Q: How can a nanobody grip a surface that mixes exposed aromatic rings, charges of both signs and open loop backbone? The target is hydroxyacylglutathione hydrolase GloC from a Candidatus Acetothermia bacterium.

Target sequence: MVFQVLETPGHTPGSVTFKSGGMLFTGDTLFAGSCGRTDFPGGDWRAMLASLKRLYELPGEFKVYPGHEWTTTLGDERRTNCFMRQALDEA

Starting nanobody, numbered sequentially: EVQLVESGGGLVQPGGSLRLSCTASGMISKYYSMGWYRQAPGNQRELAATISSYDYTYYADSVKGRFTISRDKNTVYLQMNSLKPEDTAVYYCHLNSPGYSRYNLQYWGQGTQVTVSS

Here is the predicted structure of the unmutated complex.
């Protein structure tokens, strides 16, 4: 299994998302209906918006495995996640 | 943590209106999304509408044009117009908070029954 590393800062400057086949492991960047906090030291809301936009723009469909328990799909999040919609508008 | 206090459910005739409200209190993030899921008997819980702390909104296709979500500080309102029997469900207030892997990201209200029947 091959993993591609995507830089998705926002929660921390070093936050990444792992991509493998039809799967995304989004850590503390994208959650079902939410996103990672940016109010800890090193967090950056504008970086989070840019990272969410990067994930939005990935071609195709992915099952999303956040660092937290709830799984989702990128298609569902593109359609329903208000933080991803904000990112598309403002990032 | 975060507490959600919701109200506004009830029995209404088809074509009628109801307004749900939900107030969030406690340790509320600057960036959050609040809204309403609904669950009819025998069905999975489905997202009806959400609004973010920056007023970005989402509506399910089944409610677009009939429901309006709005926010005043930490209180979110769902104005439900032109209600149909298909809108009959328990409506749960829901808050999504930005988080990290060891914290709860979601909070739920107790649910309020909305019944649309003649």
């Amino acid at each position: 299994m091959v993993f591609q590393v995507l830089e998705t800062p926002g929660h921390t400057p070093g936050s990444v998302t792992f991509k493998s086949g039809g799967m995304l492991f989004t850590g503390d960047t994208l959650f079902a209906g939410s996103c990672g906090r940016t109010d800890f030291p090193g967090g950056d809301w504008r970086a989070m918006l840019a990272s969410l936009k990067r994930l939005y723009e990935l071609p195709g469909e992915f099952k999303v495995y956040p660092g937290h328990e709830w799984t989702t799909t990128l298609g569902d999040e593109r359609r329903t996640n208000c933080f991803m919609r904000q990112a598309l508008d403002e990032a | 943590e975060v507490q959600l206090v919701e109200s506004g459910g009830g029995l209404v005739q088809p074509g009628g209106s109801l307004r749900l409200s939900c107030t969030a209190s406690g340790m509320i993030s600057k960036y959050y999304s609040m809204g309403w899921y609904r669950q009819a008997p025998g069905n999975q819980r489905e997202l009806a509408a959400t609004i973010s702390s920056y007023d970005y909104t989402y509506y399910a296709d089944s409610v677009k044009g009939r429901f309006t979500i709005s926010r005043d500080k930490n209180t979110v309102y769902l104005q439900m117009n032109s209600l149909k029997p298909e809108d009959t469900a328990v409506y749960y207030c829901h808050l999504n908070s930005p988080g990290y892997s060891r914290y709860n990201l979601q909070y739920w209200g107790q649910g309020t029954q909305v019944t649309v029947s003649s």

A: It must cover the greasy patches while finding partners for the polar groups it buries. All structures and binding outcomes here are computed, not measured.

Q: Does Tyr31Ser, in the binder's CDR1, help or hurt?

A: It helps greatly in the prediction and becomes the parent sequence. The tyrosine lay against target Trp45, whereas serine touches target Phe83. Removing the ring may let its neighbours resettle: binder Tyr54 takes over Trp45 and Ser52 reaches Phe83, though a few contacts elsewhere go.

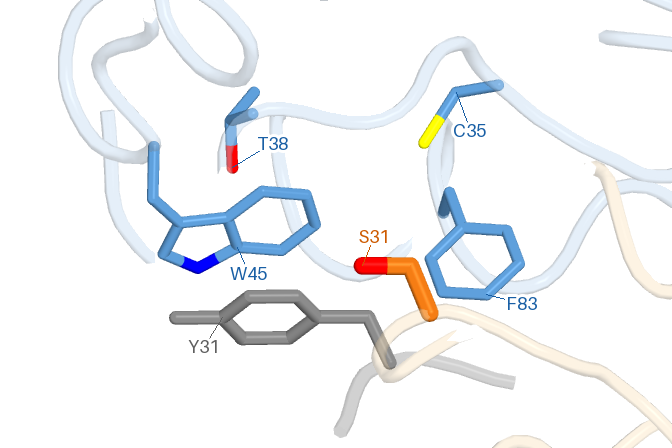
Tyr31Ser near target Trp45 and Phe83, with the old side chain gray, the new one orange and target residues blue. Throughout, dashed lines are the polar contacts of just the one model drawn; the description keeps to bonds found in a majority of the models.

Q: Does Tyr58Leu/Gly99Arg retain less affinity than the parent sequence?

A: Yes, far less is predicted. In CDR2, leucine keeps target Thr80 but trades Arg79 for Arg85. In CDR3, glycine grazed target Arg37, while arginine finds no steady partner. The lost ring or the added positive charge could be responsible.

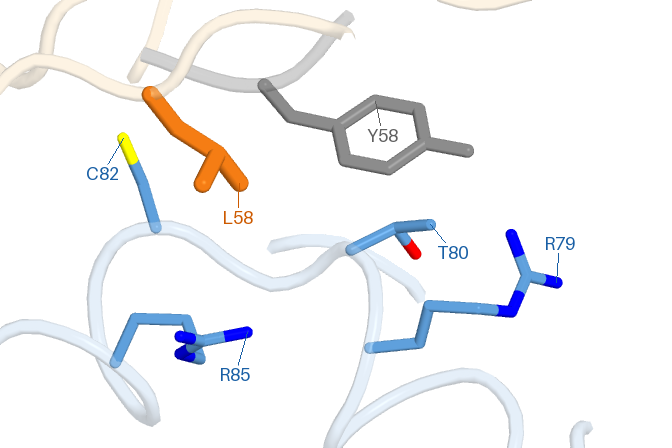
Tyr58Leu with target Arg79, Thr80 and Arg85.

Q: Does binding rise after Tyr54Phe/Tyr58His?

A: No, predicted binding falls sharply. Binder Tyr54 covered target Trp45, Phe83 and Gln86, and Tyr58 covered Arg79 and Thr80. Both swaps keep a ring, yet no reliable pose emerges, so aromatic character alone seems insufficient.

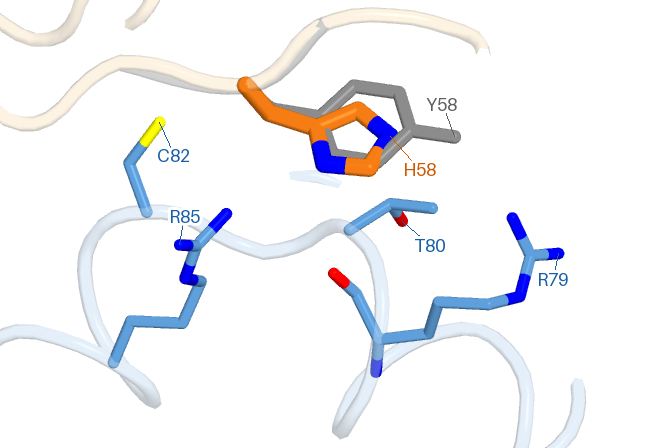
Tyr58His overlaid on the parent pose beside target Arg79 and Thr80.

Q: Does Tyr54Ser/Tyr56Phe/Asn96Ile/Tyr100Arg leave binding intact?

A: No, modelled binding is badly impaired and the placement uncertain. Phenylalanine lacks the hydroxyl of binder Tyr56, which hydrogen-bonded to target Asp89 and Glu90. The other swaps alter residues touching target Trp45, Ser34 and Phe40, so blame cannot be assigned.

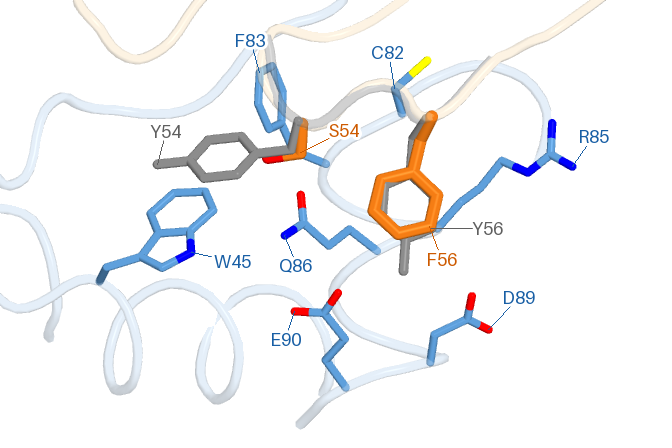
Tyr56Phe and Tyr54Ser overlaid on the parent pose near target Trp45, Asp89 and Glu90.

Q: How does Tyr54Asn/Thr57Asn/Tyr58Met/Leu105Val affect the favourability of binding?

A: It goes down steeply in the prediction, with no dependable pose. Two CDR2 rings disappear, perhaps the main cost. However, binder Thr57 also made a backbone hydrogen bond to target Arg85, and Leu105 touched target Glu69.

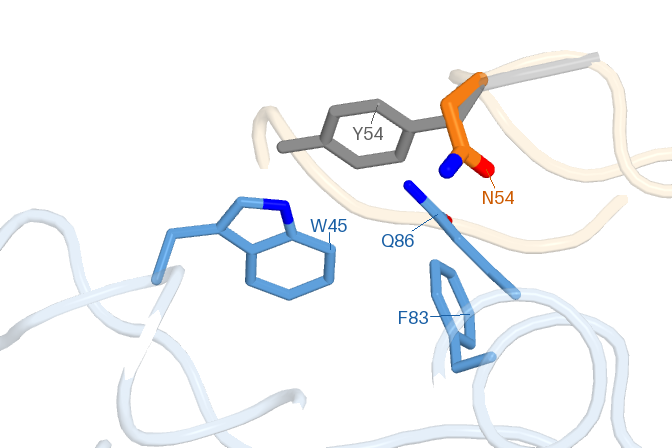
Tyr54Asn overlaid on the parent pose with target Trp45, Phe83 and Gln86.

Q: Suppose Ser52Tyr/Tyr58Lys is introduced. Is binding predicted to drop?

A: Yes, heavily, and the binder cannot be placed with confidence. Tyrosine may crowd the spot where serine met target Phe83, while lysine would bring positive charge toward target Arg79.

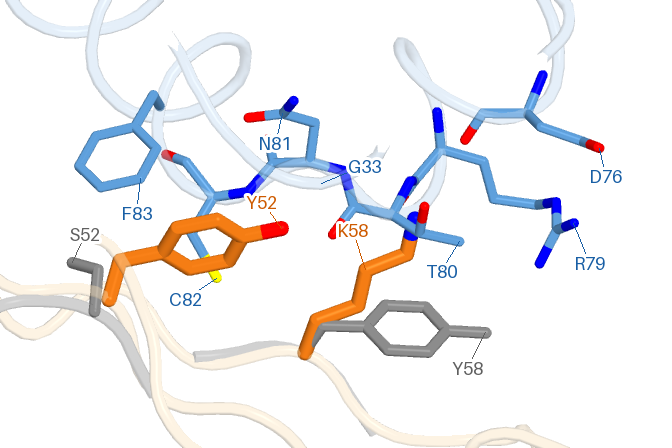
Tyr58Lys and Ser52Tyr overlaid on the parent pose near target Arg79, Thr80 and Phe83.

Q: How does Ser101Gly, in CDR3, rate?

A: It hurts predicted binding severely, leaving no trustworthy pose. This serine has no steady target contact in the parent sequence, so the contacts do not explain the loss.

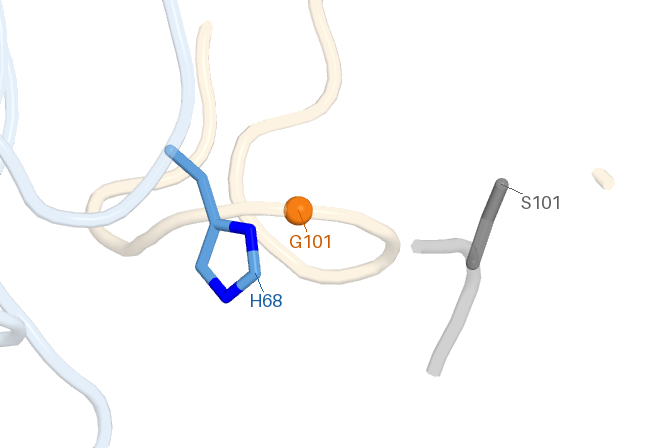
Ser101Gly overlaid on the parent pose near target His68.

Q: Does Ser31Arg/Ser52Arg retain less affinity?

A: Yes, much less is expected, and the pose is unresolved. Both binder serines rested against target Phe83, where two long, charged side chains may be hard to fit together.

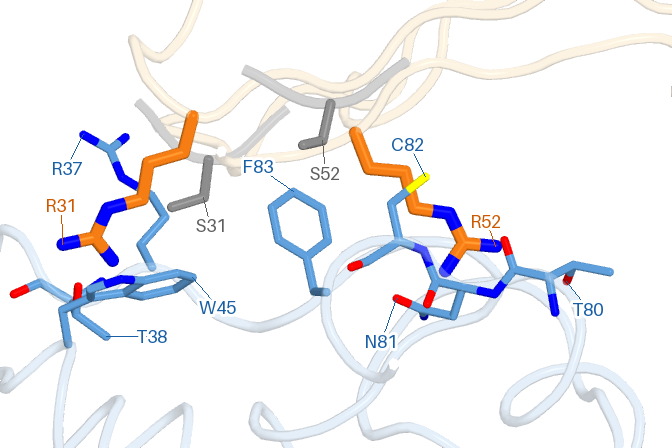
Ser52Arg and Ser31Arg overlaid on the parent pose around target Phe83 and Trp45.

Q: Does binding rise with Tyr32Arg/Ser52Thr/Tyr58Val/Asn96Leu?

A: No, it falls far in the prediction, without a convincing pose. Binder Tyr32 only brushed target Phe83, which Ser52 also touched. Losing the Tyr58 ring at target Arg79, or the Asn96 amide beside target Ser34, might matter, but neither is isolated.

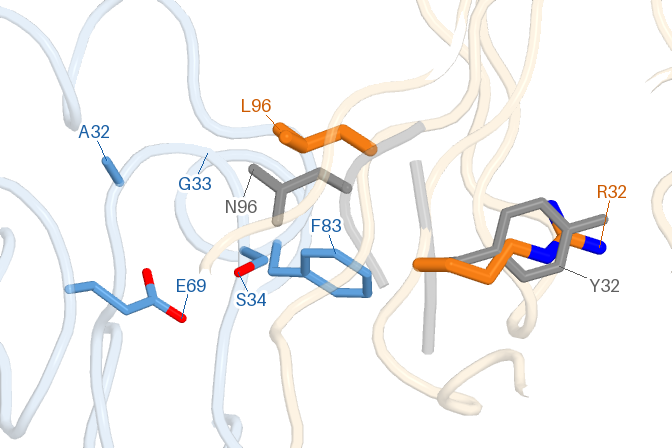
Asn96Leu and Tyr32Arg with target Gly33, Ser34 and Phe83.

Q: Does binding survive Tyr54Arg/Tyr58Phe/Leu105Glu/Gln106Arg intact?

A: No, predicted binding is impaired and the pose shifts. Binder Arg54 and Arg106 form salt bridges with target Glu90 and Glu69, respectively, and Phe58 keeps the tyrosine's packing. But position 54 gives up target Trp45 and Phe83, and Glu105 loses the leucine's contact with Glu69. The new ion pairs apparently do not repay the losses.

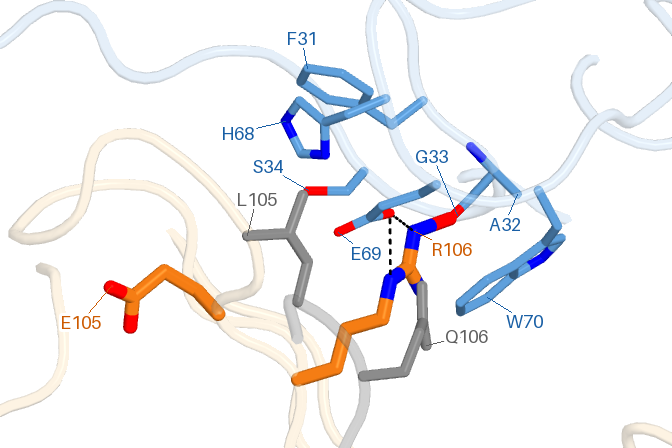
Gln106Arg and Leu105Glu near target Ala32, Glu69 and Trp70.

Q: What does Ser29Glu, in CDR1, do to the favourability of binding?

A: It goes down in the model. Serine only skimmed target Arg37, and glutamate lands near target Asp39, so repulsion between like charges is the likely cause.

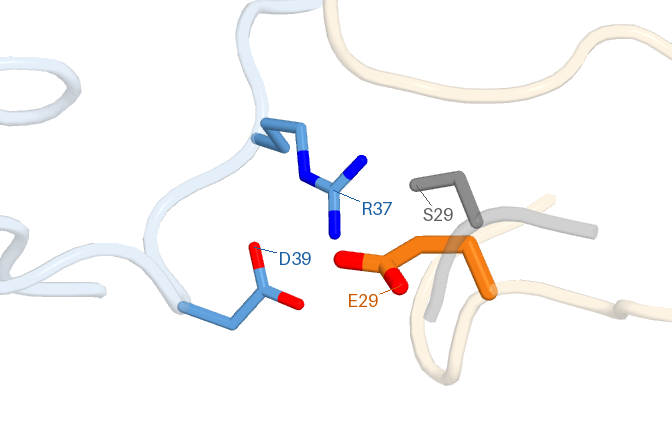
Ser29Glu with target Arg37 and Asp39.

Q: With Ser31Lys/Ser33Ala/Ser52Asn/Pro98Val, is binding predicted to drop?

A: No, it is predicted to rise greatly, and this variant becomes the parent sequence. Binder Lys31 moves from target Phe83 to Trp45. Asn52 keeps Phe83, adds Cys82 and hydrogen-bonds to Gln86. Val98 spans target Cys35, Arg37 and Phe83, where proline touched only Arg37. Ala33 gives up a hydrogen bond to target Gly33. Fuller packing plausibly outweighs that loss, though no swap earns the credit alone.

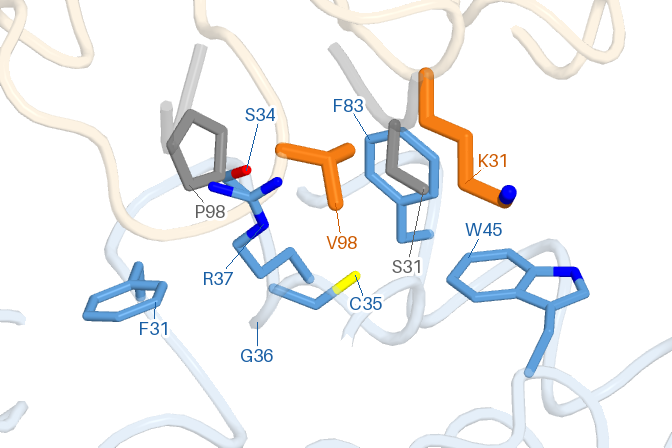
Pro98Val and Ser31Lys with target Cys35, Arg37, Trp45 and Phe83.

Q: Does Tyr56Arg help or hurt?

A: It hurts predicted binding greatly. The tyrosine lay along target Gln86 and hydrogen-bonded to Asp89 and Glu90. Arginine, despite its complementary charge, makes no lasting contact, and the pose shifts. The site seems to need a polar group held in place by a rigid ring.

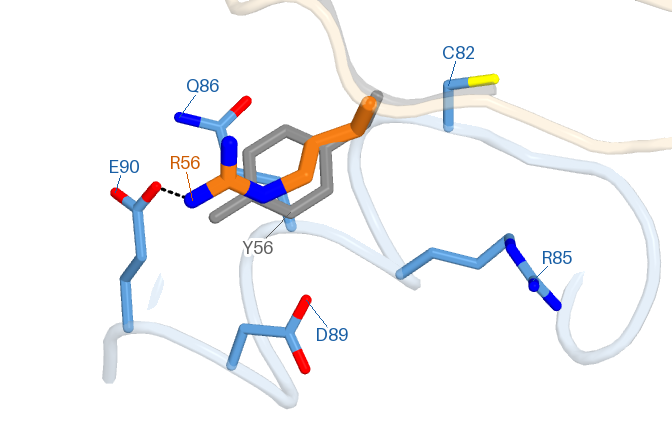
Tyr56Arg beside target Gln86, Asp89 and Glu90.

Q: Does Thr50Asn/Tyr56Glu retain less affinity?

A: Yes, far less is computed, and no pose is credible. Binder Thr50 touched target Cys82. Glutamate at 56 removes the ring and would face target Asp89 and Glu90, probably repelling both.

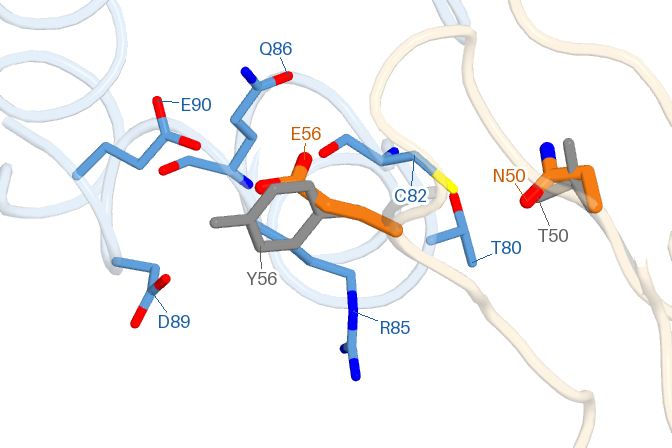
Tyr56Glu and Thr50Asn overlaid on the parent pose near target Cys82, Asp89 and Glu90.

Q: Does binding rise when Ser101Gly is made in this parent sequence?

A: No, predicted binding stays about flat, and the swap is not kept. Serine grazed target Arg37, glycine has no steady contact, and binder Tyr58 loses a hydrogen bond to target Arg79. Given its earlier cost, this swap evidently depends on the surrounding sequence.

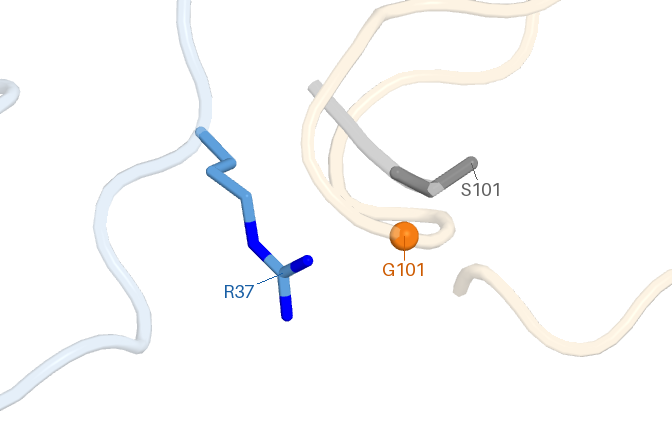
Ser101Gly near target Arg37.

Q: Does Ser97Pro/Ser101Gly leave binding intact?

A: Yes, it improves predicted binding, and both swaps are kept. Binder Pro97 preserves the serine's backbone hydrogen bond to target Ser34, and the Gly101 backbone now bonds to target Asp28, although contacts with target Phe83 and Trp70 are lost elsewhere. Since glycine alone was neutral, proline seems to make the difference, perhaps by stiffening CDR3.

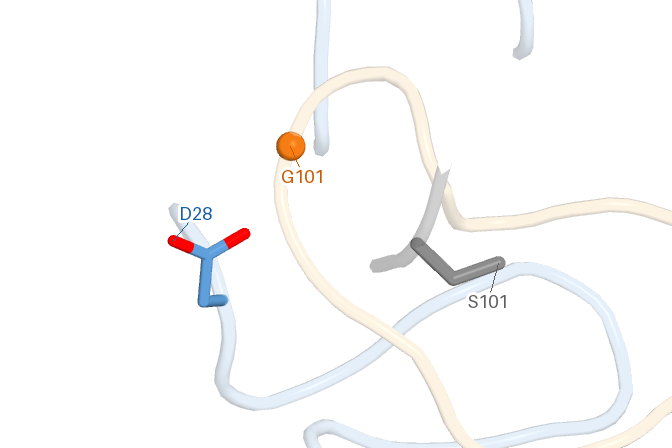
Ser101Gly beside target Asp28, with the old binder overlaid on the new pose.

Q: Which design is best overall?

A: That last variant, which has a confidently modelled interface and is predicted to bind far better than the start. It carries Tyr31Lys/Ser33Ala/Ser52Asn/Ser97Pro/Pro98Val/Ser101Gly.

Final sequence: EVQLVESGGGLVQPGGSLRLSCTASGMISKKYAMGWYRQAPGNQRELAATINSYDYTYYADSVKGRFTISRDKNTVYLQMNSLKPEDTAVYYCHLNPVGYGRYNLQYWGQGTQVTVSS

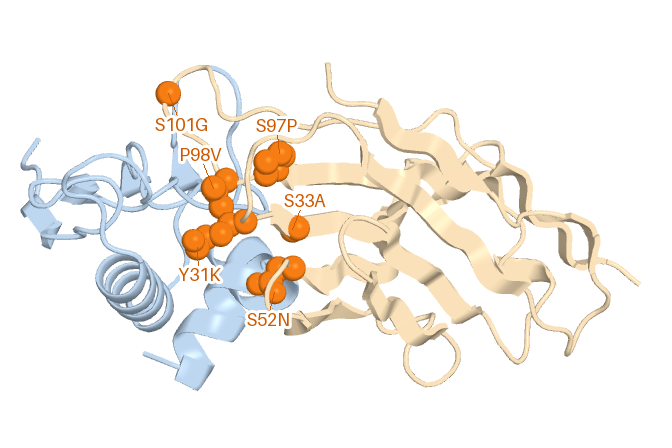
The final complex, with the target pale blue, the binder pale orange and side chains that differ from the start as orange spheres.

Q: What does this target want from a binder?

A: The predictions favor three CDR2 tyrosines against its helices: Tyr54 on target Trp45 and Gln86, Tyr56 bonding to Asp89 and Glu90, and Tyr58 on Arg79 and Thr80. The evidence is firmest for Tyr56, the only one swapped alone. Nearby, the best design has a compact amide, Asn52, at target Cys82 and Gln86, and lysine at CDR1 position 31 against Trp45.

In CDR3, they favor a loop that hydrogen-bonds through its backbone, with Pro97 at target Ser34, Gly99 at Cys35 and Arg37, and Gly101 at Asp28. Binder Asn96 bonds to the target backbone, Val98 provides a small hydrophobic contact with target Phe83, and Tyr100 covers His11 and Phe40.

They disfavor acids facing target Asp39 or the Asp89 and Glu90 pair, trading the CDR2 rings for charges and, less certainly, bulky side chains at binder positions 52 and 99.